Notes on a minibinder for Peptidase E

The target was Peptidase E from Actinomycetota, possibly one domain of it, and the binder was a 70-residue minibinder.

Target sequence: MNGSLALVGSGEYLPAMTAFEKSLLEDGITNGKTANYIQIPTAAGRESDESLAYWKRLGQAQADALGVTATYLPIYTRDDAFKQEHVDAIKNSALMYMSGGDPHHLAEVLIDTPVWAAMVENWQSGASLAGCSAGAMVLSAQIPNFRMLKKSPTTGLNLLPEIRVIPHFNKFFKWIPDSAAKVLLHVPNDSILIGVDELTAIVKRSGSTHWTVVGEAKVHVLKGLPDQQLLDGEEIHLSLS
Starting binder sequence: MEEKEKERNKKLIVVGVLAEGFFSAESPSLRIKIEEAFDEFIEKFEEKYKNLSDEELYKEIEKIIEELKQ

Folding the sequences together gives this model.
Amino acid sequence: MNGSLALVGSGEYLPAMTAFEKSLLEDGITNGKTANYIQIPTAAGRESDESLAYWKRLGQAQADALGVTATYLPIYTRDDAFKQEHVDAIKNSALMYMSGGDPHHLAEVLIDTPVWAAMVENWQSGASLAGCSAGAMVLSAQIPNFRMLKKSPTTGLNLLPEIRVIPHFNKFFKWIPDSAAKVLLHVPNDSILIGVDELTAIVKRSGSTHWTVVGEAKVHVLKGLPDQQLLDGEEIHLSLS
Amino acid sequence: MEEKEKERNKKLIVVGVLAEGFFSAESPSLRIKIEEAFDEFIEKFEEKYKNLSDEELYKEIEKIIEELKQ
Repeated sequence: MNGSLALVGSGEYLPAMTAFEKSLLEDGITNGKTANYIQIPTAAGRESDESLAYWKRLGQAQADALGVTATYLPIYTRDDAFKQEHVDAIKNSALMYMSGGDPHHLAEVLIDTPVWAAMVENWQSGASLAGCSAGAMVLSAQIPNFRMLKKSPTTGLNLLPEIRVIPHFNKFFKWIPDSAAKVLLHVPNDSILIGVDELTAIVKRSGSTHWTVVGEAKVHVLKGLPDQQLLDGEEIHLSLS
Repeated sequence: MEEKEKERNKKLIVVGVLAEGFFSAESPSLRIKIEEAFDEFIEKFEEKYKNLSDEELYKEIEKIIEELKQ
């Protein structure tokens, strides 16, 4: 039975999201996993030592607030994603969280690696998996590609082949209507595009067939399903078939 | 009529280039600077940017993002 899977717009390790992160940890524990909070800062892996230390302190503060062990995994480069100690740390842990940064770097480091394989196996056996910002984007088949930019798309980790996620949606995209926002992106016709606002998530709980919105703001369905905006507690089936 | 569509297209360029810069930024400080640049672009849009061609606007924003990386 797959664990819970969360796509988070912003707010990893912040007080506004503590209750939500607690619920993900509890889901994994209910599924028989050890109360351990795996923190994966890989999207920030090319940032300065000062920035990486900040990420570690932020994650530790959240784990302290939750009353659980934080396991910060310094997976910054692709070589790090082959280290057995990280694979071992991931096994049987209740919550795995990929924090924000550069989604292209995150994908390139983890794709086709033992660390990613261990994360998938742990999730498939009941652990919670969450991605915030870059960590949400990376779970798609491709990192969202903007139509006005000349860059080729980056291959994602492909846990969610039909879904594309734009995190921090209300930061930039509230200046334009939702119907116009979807024009910015090259999204295949056989894909669902959602925008996830700051301090907001959409989660598919272990054993559920639907995704539920949690948090302060909205989830926007932009393409692939009927256009709509969803608030805290509202549910949706994110599947083309 | 056609003027509203041209203005909307320019807003799409601003959002698209700055959001891509934000999501691909390698540091938290660069992400913050891009957010600040976006707010300034929105505030000054009618005065400075509305009448640029789409290509001129695109290049101007790319130039600003590259300068922020320094």

Every structure and every effect on binding described here came from a structure prediction model's scoring of the interface; nothing was measured.

1. We assessed A25I with F38R, against the starting design as the first reference; the binder was predicted to underperform it by a wide margin. Ala25, in a loop, had no steady contact with the target. Phe38, on helix 2, had lain against the target's Phe172 and Trp175. With both edits in, the model no longer settled on a pose it trusted. Probably a charged Arg was a poor stand-in for Phe against two aromatic rings, though the pair was never separated. The reference stayed.

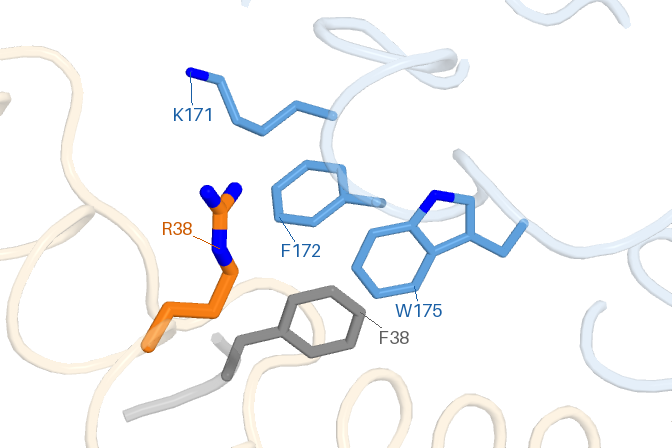
Close-up of F38R, with the old side chain in gray, the new one in orange, and the target's Lys171, Phe172 and Trp175 in blue. Only one of the repeated predictions is pictured each time, with dashes for its possible hydrogen bonds; the text follows the consensus of the predictions, so the two can differ.

2. The V17T variant was a keeper, predicted to bind the target better. Val17, on helix 1, had made no steady contact; Thr17 rested against the target's Arg147. Nearby, the binder's Glu20 picked up hydrogen bonds to the side chain of Asn145 and the backbone of Phe146. This was a single edit, so the gain was its own. Perhaps the more polar Thr simply suited the neighborhood of a charged Arg better than Val did. V17T went into the reference.

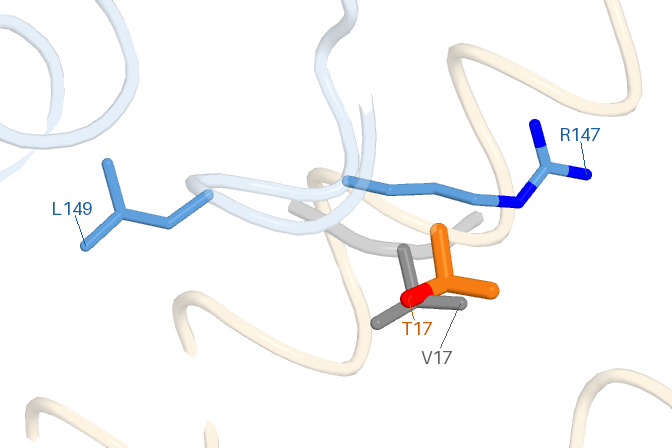
Close-up of V17T, with the target's Arg147 and Leu149.

3. The interface with the target after E20D, S27G and F45W was predicted to be more stable. On helix 1, Glu20 had hydrogen-bonded to the target's His104 and Asn145 and to the backbone of Phe146. The shorter Asp20 gave those up and formed a salt bridge with Arg147. Position 27, in a loop, only grazed Glu47 before and after. On helix 2, Trp45 kept Phe45's place against Trp175. The opposite charges of Asp20 and Arg147 may have helped, but the three edits came as a set. All three joined the reference.

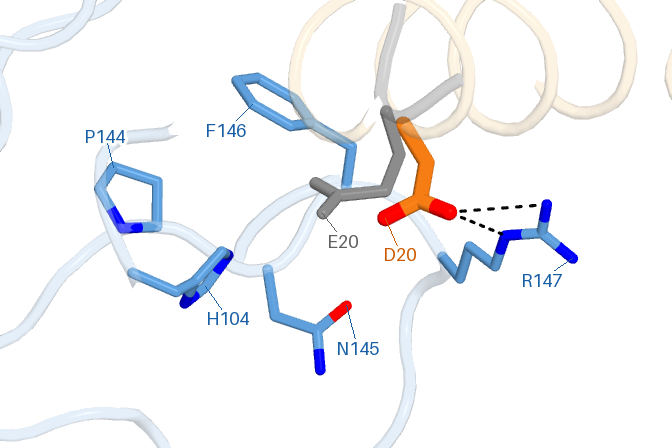
Close-up of E20D, with the target's His104, Pro144, Asn145, Phe146 and Arg147.

4. The grip of the L12P, F22W, E26S and R31S variant on the target was predicted to loosen severely. In the reference, Leu12 and Phe22 on helix 1 had covered the target's Ile176 and Ala180, and His168 and Phe172, respectively. Glu26 in the loop had paired with Arg46, and Arg31 on helix 2 with Glu47. None of these contacts could be read in the variant, because its pose was not trustworthy. Pro tends to break a helix, so L12P is a plausible culprit, but nothing isolated it. The reference stayed.

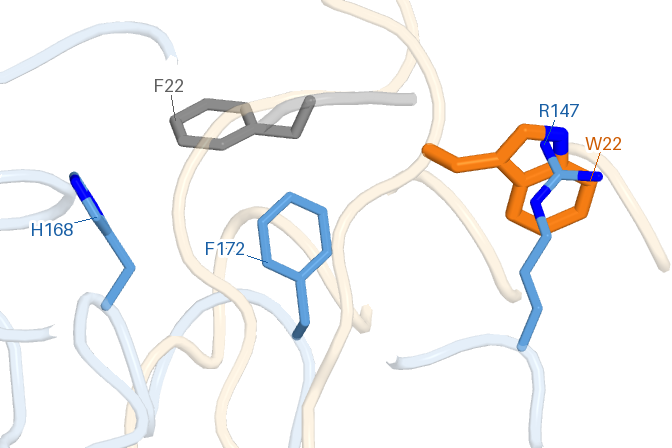
Close-up of F22W, laid onto the earlier design's pose, with the target's Arg147, His168 and Phe172.

5. K11E with Y58D was predicted to weaken binding, by a plain margin. Glu11, on helix 1, still lay against the target's Trp175 and Ile176, as Lys11 had. On helix 3, Tyr58 had only brushed Arg147, while Asp58 formed salt bridges with Arg147 and Lys150. Meanwhile the binder's Asp20 lost its own salt bridge with Arg147. The new acid may have competed for a partner that was already taken, rather than adding a clean gain. Neither edit was carried forward.

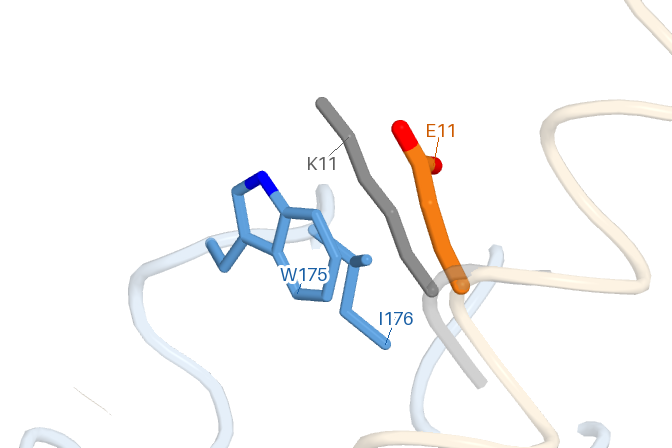
Close-up of K11E, with the target's Trp175 and Ile176.

6. We assessed G27Y; the binder was predicted to underperform the reference by a wide margin. This one stood alone, so the loss belonged to it. Yet Tyr27, in the loop between helices 1 and 2, touched the target's Glu47 as lightly as Gly27 had. Elsewhere, a few contacts were traded: Val15 gained Ile176 and Leu184, while Phe23 lost His168. Those contacts don't explain so large a drop. The Gly stayed in the reference.

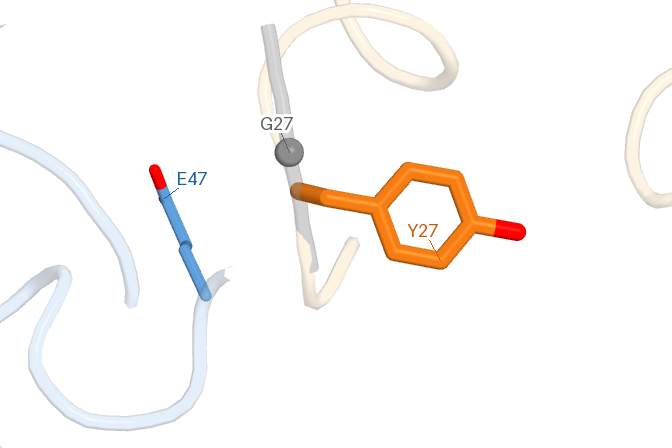
Close-up of G27Y, with the target's Glu47.

7. The K11R, L12F, P28G and F41Y variant was a drop, predicted to bind the target far worse. On helix 1, Arg11 kept the target's Trp175 but lost Ile176, while Phe12 kept Ile176 and Ala180 and added Leu184. At the start of helix 2, Gly28 swapped Pro28's light contact with Glu47 and Ser51 for a backbone hydrogen bond to Glu47. Phe41's faint touch on Trp175 disappeared with Tyr. Asp20 again lost its salt bridge with Arg147, and that lost charge pairing may have contributed. The reference was unchanged.

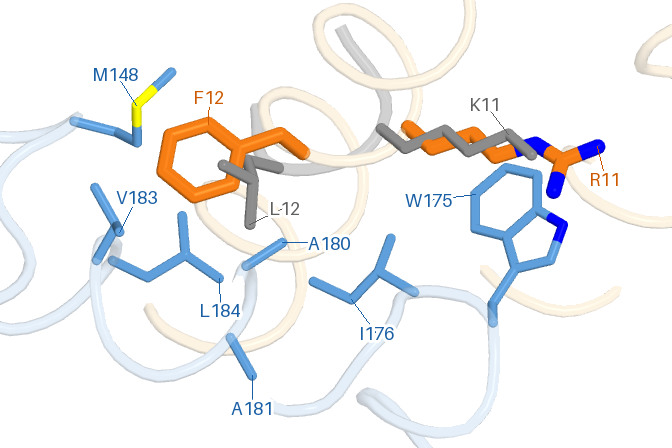
Close-up of L12F and K11R, with the target's Met148, Trp175, Ile176, Ala180, Ala181, Val183 and Leu184.

8. The interface with the target after R8I and V15I was predicted to be more stable. Both positions are on helix 1. Arg8 had rested on the target's Ala180, and Ile8 made only faint contact there. Val15 had covered Phe172 and Phe173; Ile15 kept both and reached Trp175 and Ile176 as well. The slightly larger hydrophobic side chain probably suited this greasy patch, although R8I came along with it. Both edits entered the reference.

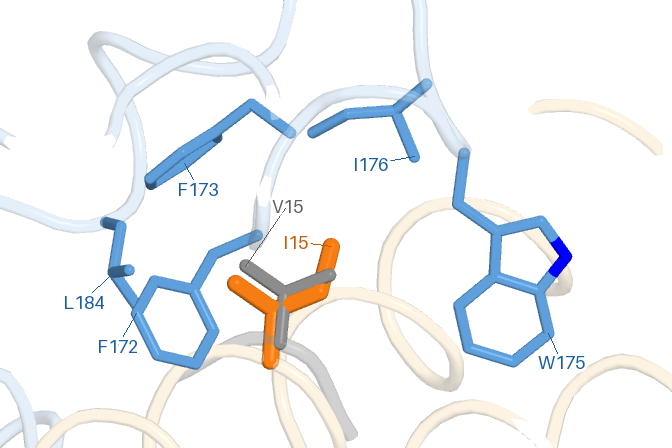
Close-up of V15I, with the target's Phe172, Phe173, Trp175, Ile176 and Leu184.

9. The grip of the I42K variant on the target was predicted neither to tighten nor to loosen. Ile42, on helix 2, had lain against the target's Trp175, and Lys42 did the same. Lys carries a long hydrocarbon chain below its charge, which may be why it could replace Ile here. With no gain to keep, the reference held on to Ile42.

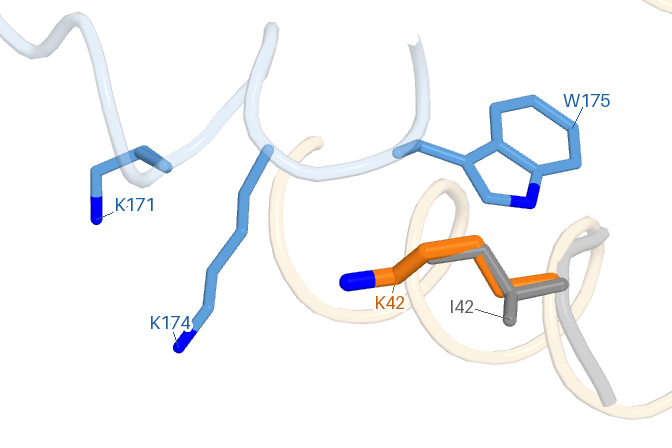
Close-up of I42K, with the target's Lys171, Lys174 and Trp175.

10. I15M, E26I and E62S together were predicted to weaken binding greatly. Met15 touched the same four target residues as Ile15: Phe172, Phe173, Trp175 and Ile176. Ile26 lost Glu26's salt bridge with Arg46 and leaned on Glu47 instead. On helix 3, Ser62 lost Glu62's salt bridge with Arg147. Ser has no charge to offer Arg147, which may be part of the cost, but the set can't be split. The reference stayed.

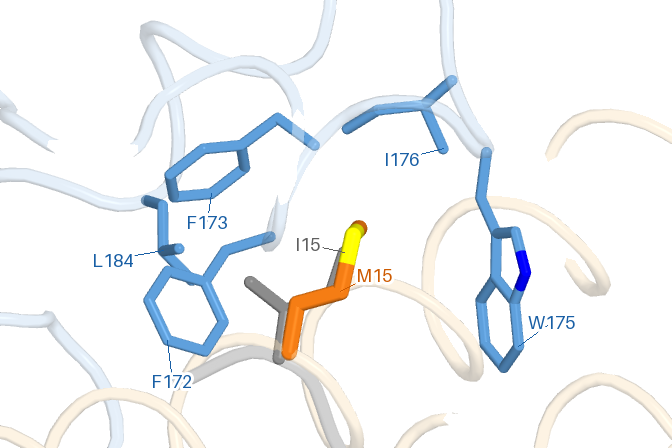
Close-up of I15M, with the target's Phe172, Phe173, Trp175, Ile176 and Leu184.

11. We assessed L12I with E35A; the binder was predicted to underperform the reference by a wide margin. Leu12 had nestled against the target's Ile176 and Val183, whereas Ile12 sat against Met148 and Leu184. On helix 2, Ala35 lost Glu35's salt bridge with Lys171, but also removed a negative charge from near the target's Glu198. Glu62 lost its salt bridge with Arg147 too. Ile branches closer to the backbone than Leu, which may have suited this pocket less well. Neither edit was kept.

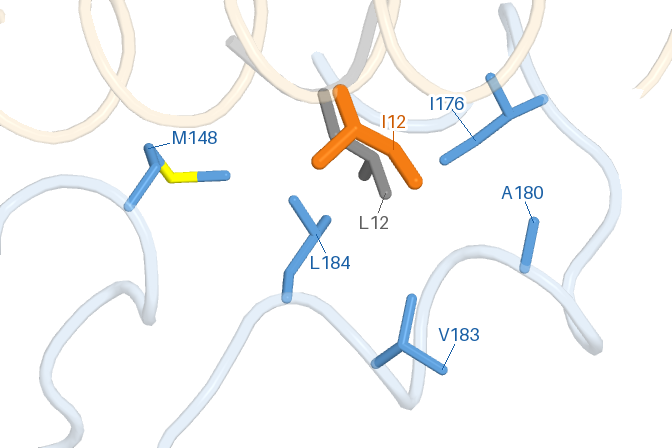
Close-up of L12I, with the target's Met148, Ile176, Ala180, Val183 and Leu184.

12. The F22L, F23L, E26P and I42T variant was a drop, predicted to bind the target far worse. Leu22 held on to the target's Phe172 but lost His168. Leu23 kept Met137 and Phe146, lost Pro103, Pro167 and His168, and gained a backbone hydrogen bond with Asp102. Pro26 gave up the salt bridge with Arg46, while Thr42 still met Trp175. Leu is smaller than Phe and has no ring, so the two Phe positions probably covered less. The reference stayed.

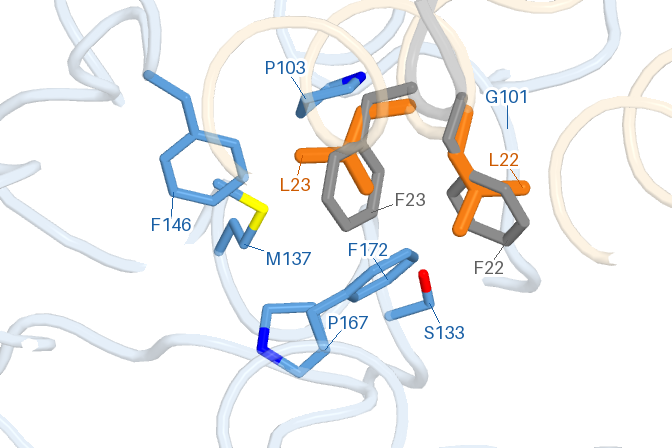
Close-up of F23L and F22L, with the target's Gly101, Pro103, Ser133, Met137, Phe146, Pro167 and Phe172.

13. The interface with the target after I15T, F38W, F41M and E62K was predicted to be far less stable. Thr15 gained hydrogen bonds to Trp175 and the backbone of Phe172, but lost its contact with Ile176. Trp38 kept Phe172 and Trp175 and added a hydrogen bond to the backbone of Lys171. Met41 lost a faint touch on Trp175. Lys62 lost the salt bridge with Arg147, whose positive charge it shares, a likely handicap. The new hydrogen bonds evidently did not compensate in the prediction. No edit was carried forward.

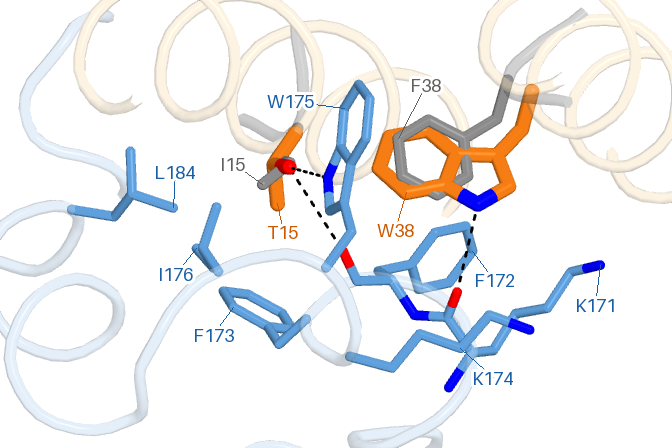
Close-up of I15T and F38W, with the target's Lys171, Phe172, Phe173, Lys174, Trp175, Ile176 and Leu184.

14. The grip of the F22M, F23Y and F38H variant on the target was predicted to loosen severely. Met22 kept the target's Phe172 but lost His168. Tyr23 kept Pro103, Met137 and Phe146 but lost Pro167 and His168. His38 kept Phe172 and lost Trp175. Tyr and His are both more polar than Phe, which may have counted against them on these hydrophobic surfaces. The reference stayed.

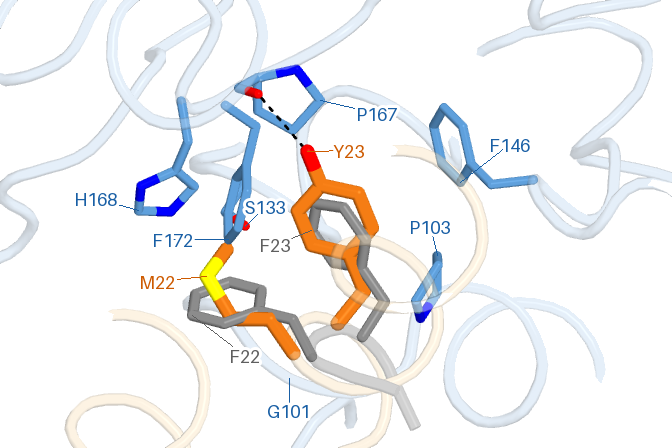
Close-up of F23Y and F22M, with the target's Gly101, Pro103, Ser133, Phe146, Pro167, His168 and Phe172.

15. A19T, E26K, E35A and F38L together were predicted to improve binding. Thr19, on helix 1, kept Ala19's contacts with the target's Phe146 and Phe172. Lys26 gave up the salt bridge with Arg46. Ala35 gave up the one with Lys171 but still touched that residue, and took a negative charge away from Glu198. Leu38 still covered Phe172 and Trp175. Easing that like-charge clash may have helped, though E35A had also been in a failing pair. All four edits joined the reference.

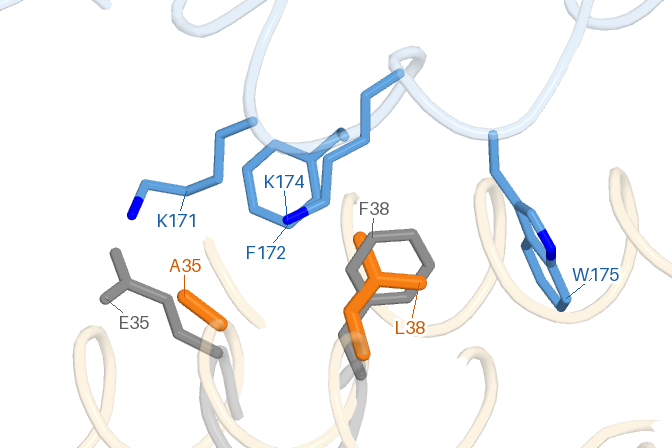
Close-up of F38L and E35A, with the target's Lys171, Phe172, Lys174 and Trp175.

That last reference was the best design overall, predicted to bind far better than the start, with a confidently modelled interface. It carried R8I, V15I, V17T, A19T, E20D, E26K, S27G, E35A, F38L and F45W.

Final binder sequence: MEEKEKEINKKLIVIGTLTDGFFSAKGPSLRIKIAEALDEFIEKWEEKYKNLSDEELYKEIEKIIEELKQ

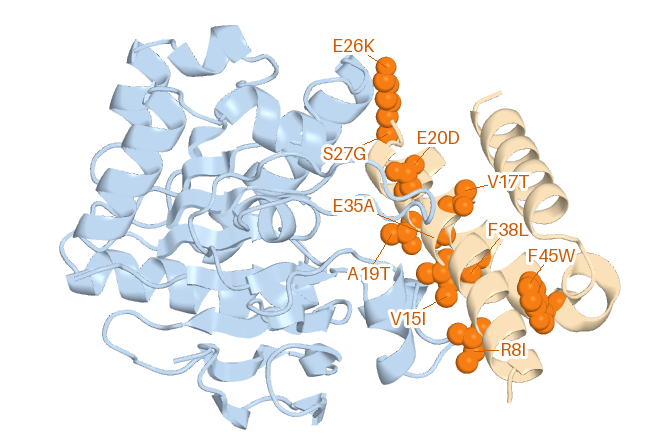
The whole final complex, target in pale blue and binder in pale orange, with the side chains that differ from the start as orange spheres.

So what did the predictions favor? First, a hydrophobic face on helix 1. Leu12 met the target's Met148, Ile176, Val183 and Leu184, and Ile15 met Phe172, Phe173, Trp175 and Ile176. Phe22 and Phe23 covered the stretch from Pro103 to Phe172. Every replacement tried at 12, 22 or 23 was in a losing set, so those three are best left alone, though none was tested singly.

Second, helix 2 needed side chains that could lie along Trp175: Leu38, Ile42 and Trp45. Position 38 accepted Leu, while Arg, His and Trp appeared only in losing sets. Position 42 tolerated Lys.

Third, charges wanted opposite partners: Asp20 and Glu62 with Arg147, Arg31 with Glu47, and Asp39 with Lys174. Not every salt bridge was needed, since the final design did without those from positions 26 and 35. Thr17 helped on its own, beside Arg147.

The things to avoid were a bulky Tyr at loop position 27, the clearest single loss, and, with less certainty, Pro within helix 1 or a lost acid at 62. Whether any of these designs really binds remains unknown.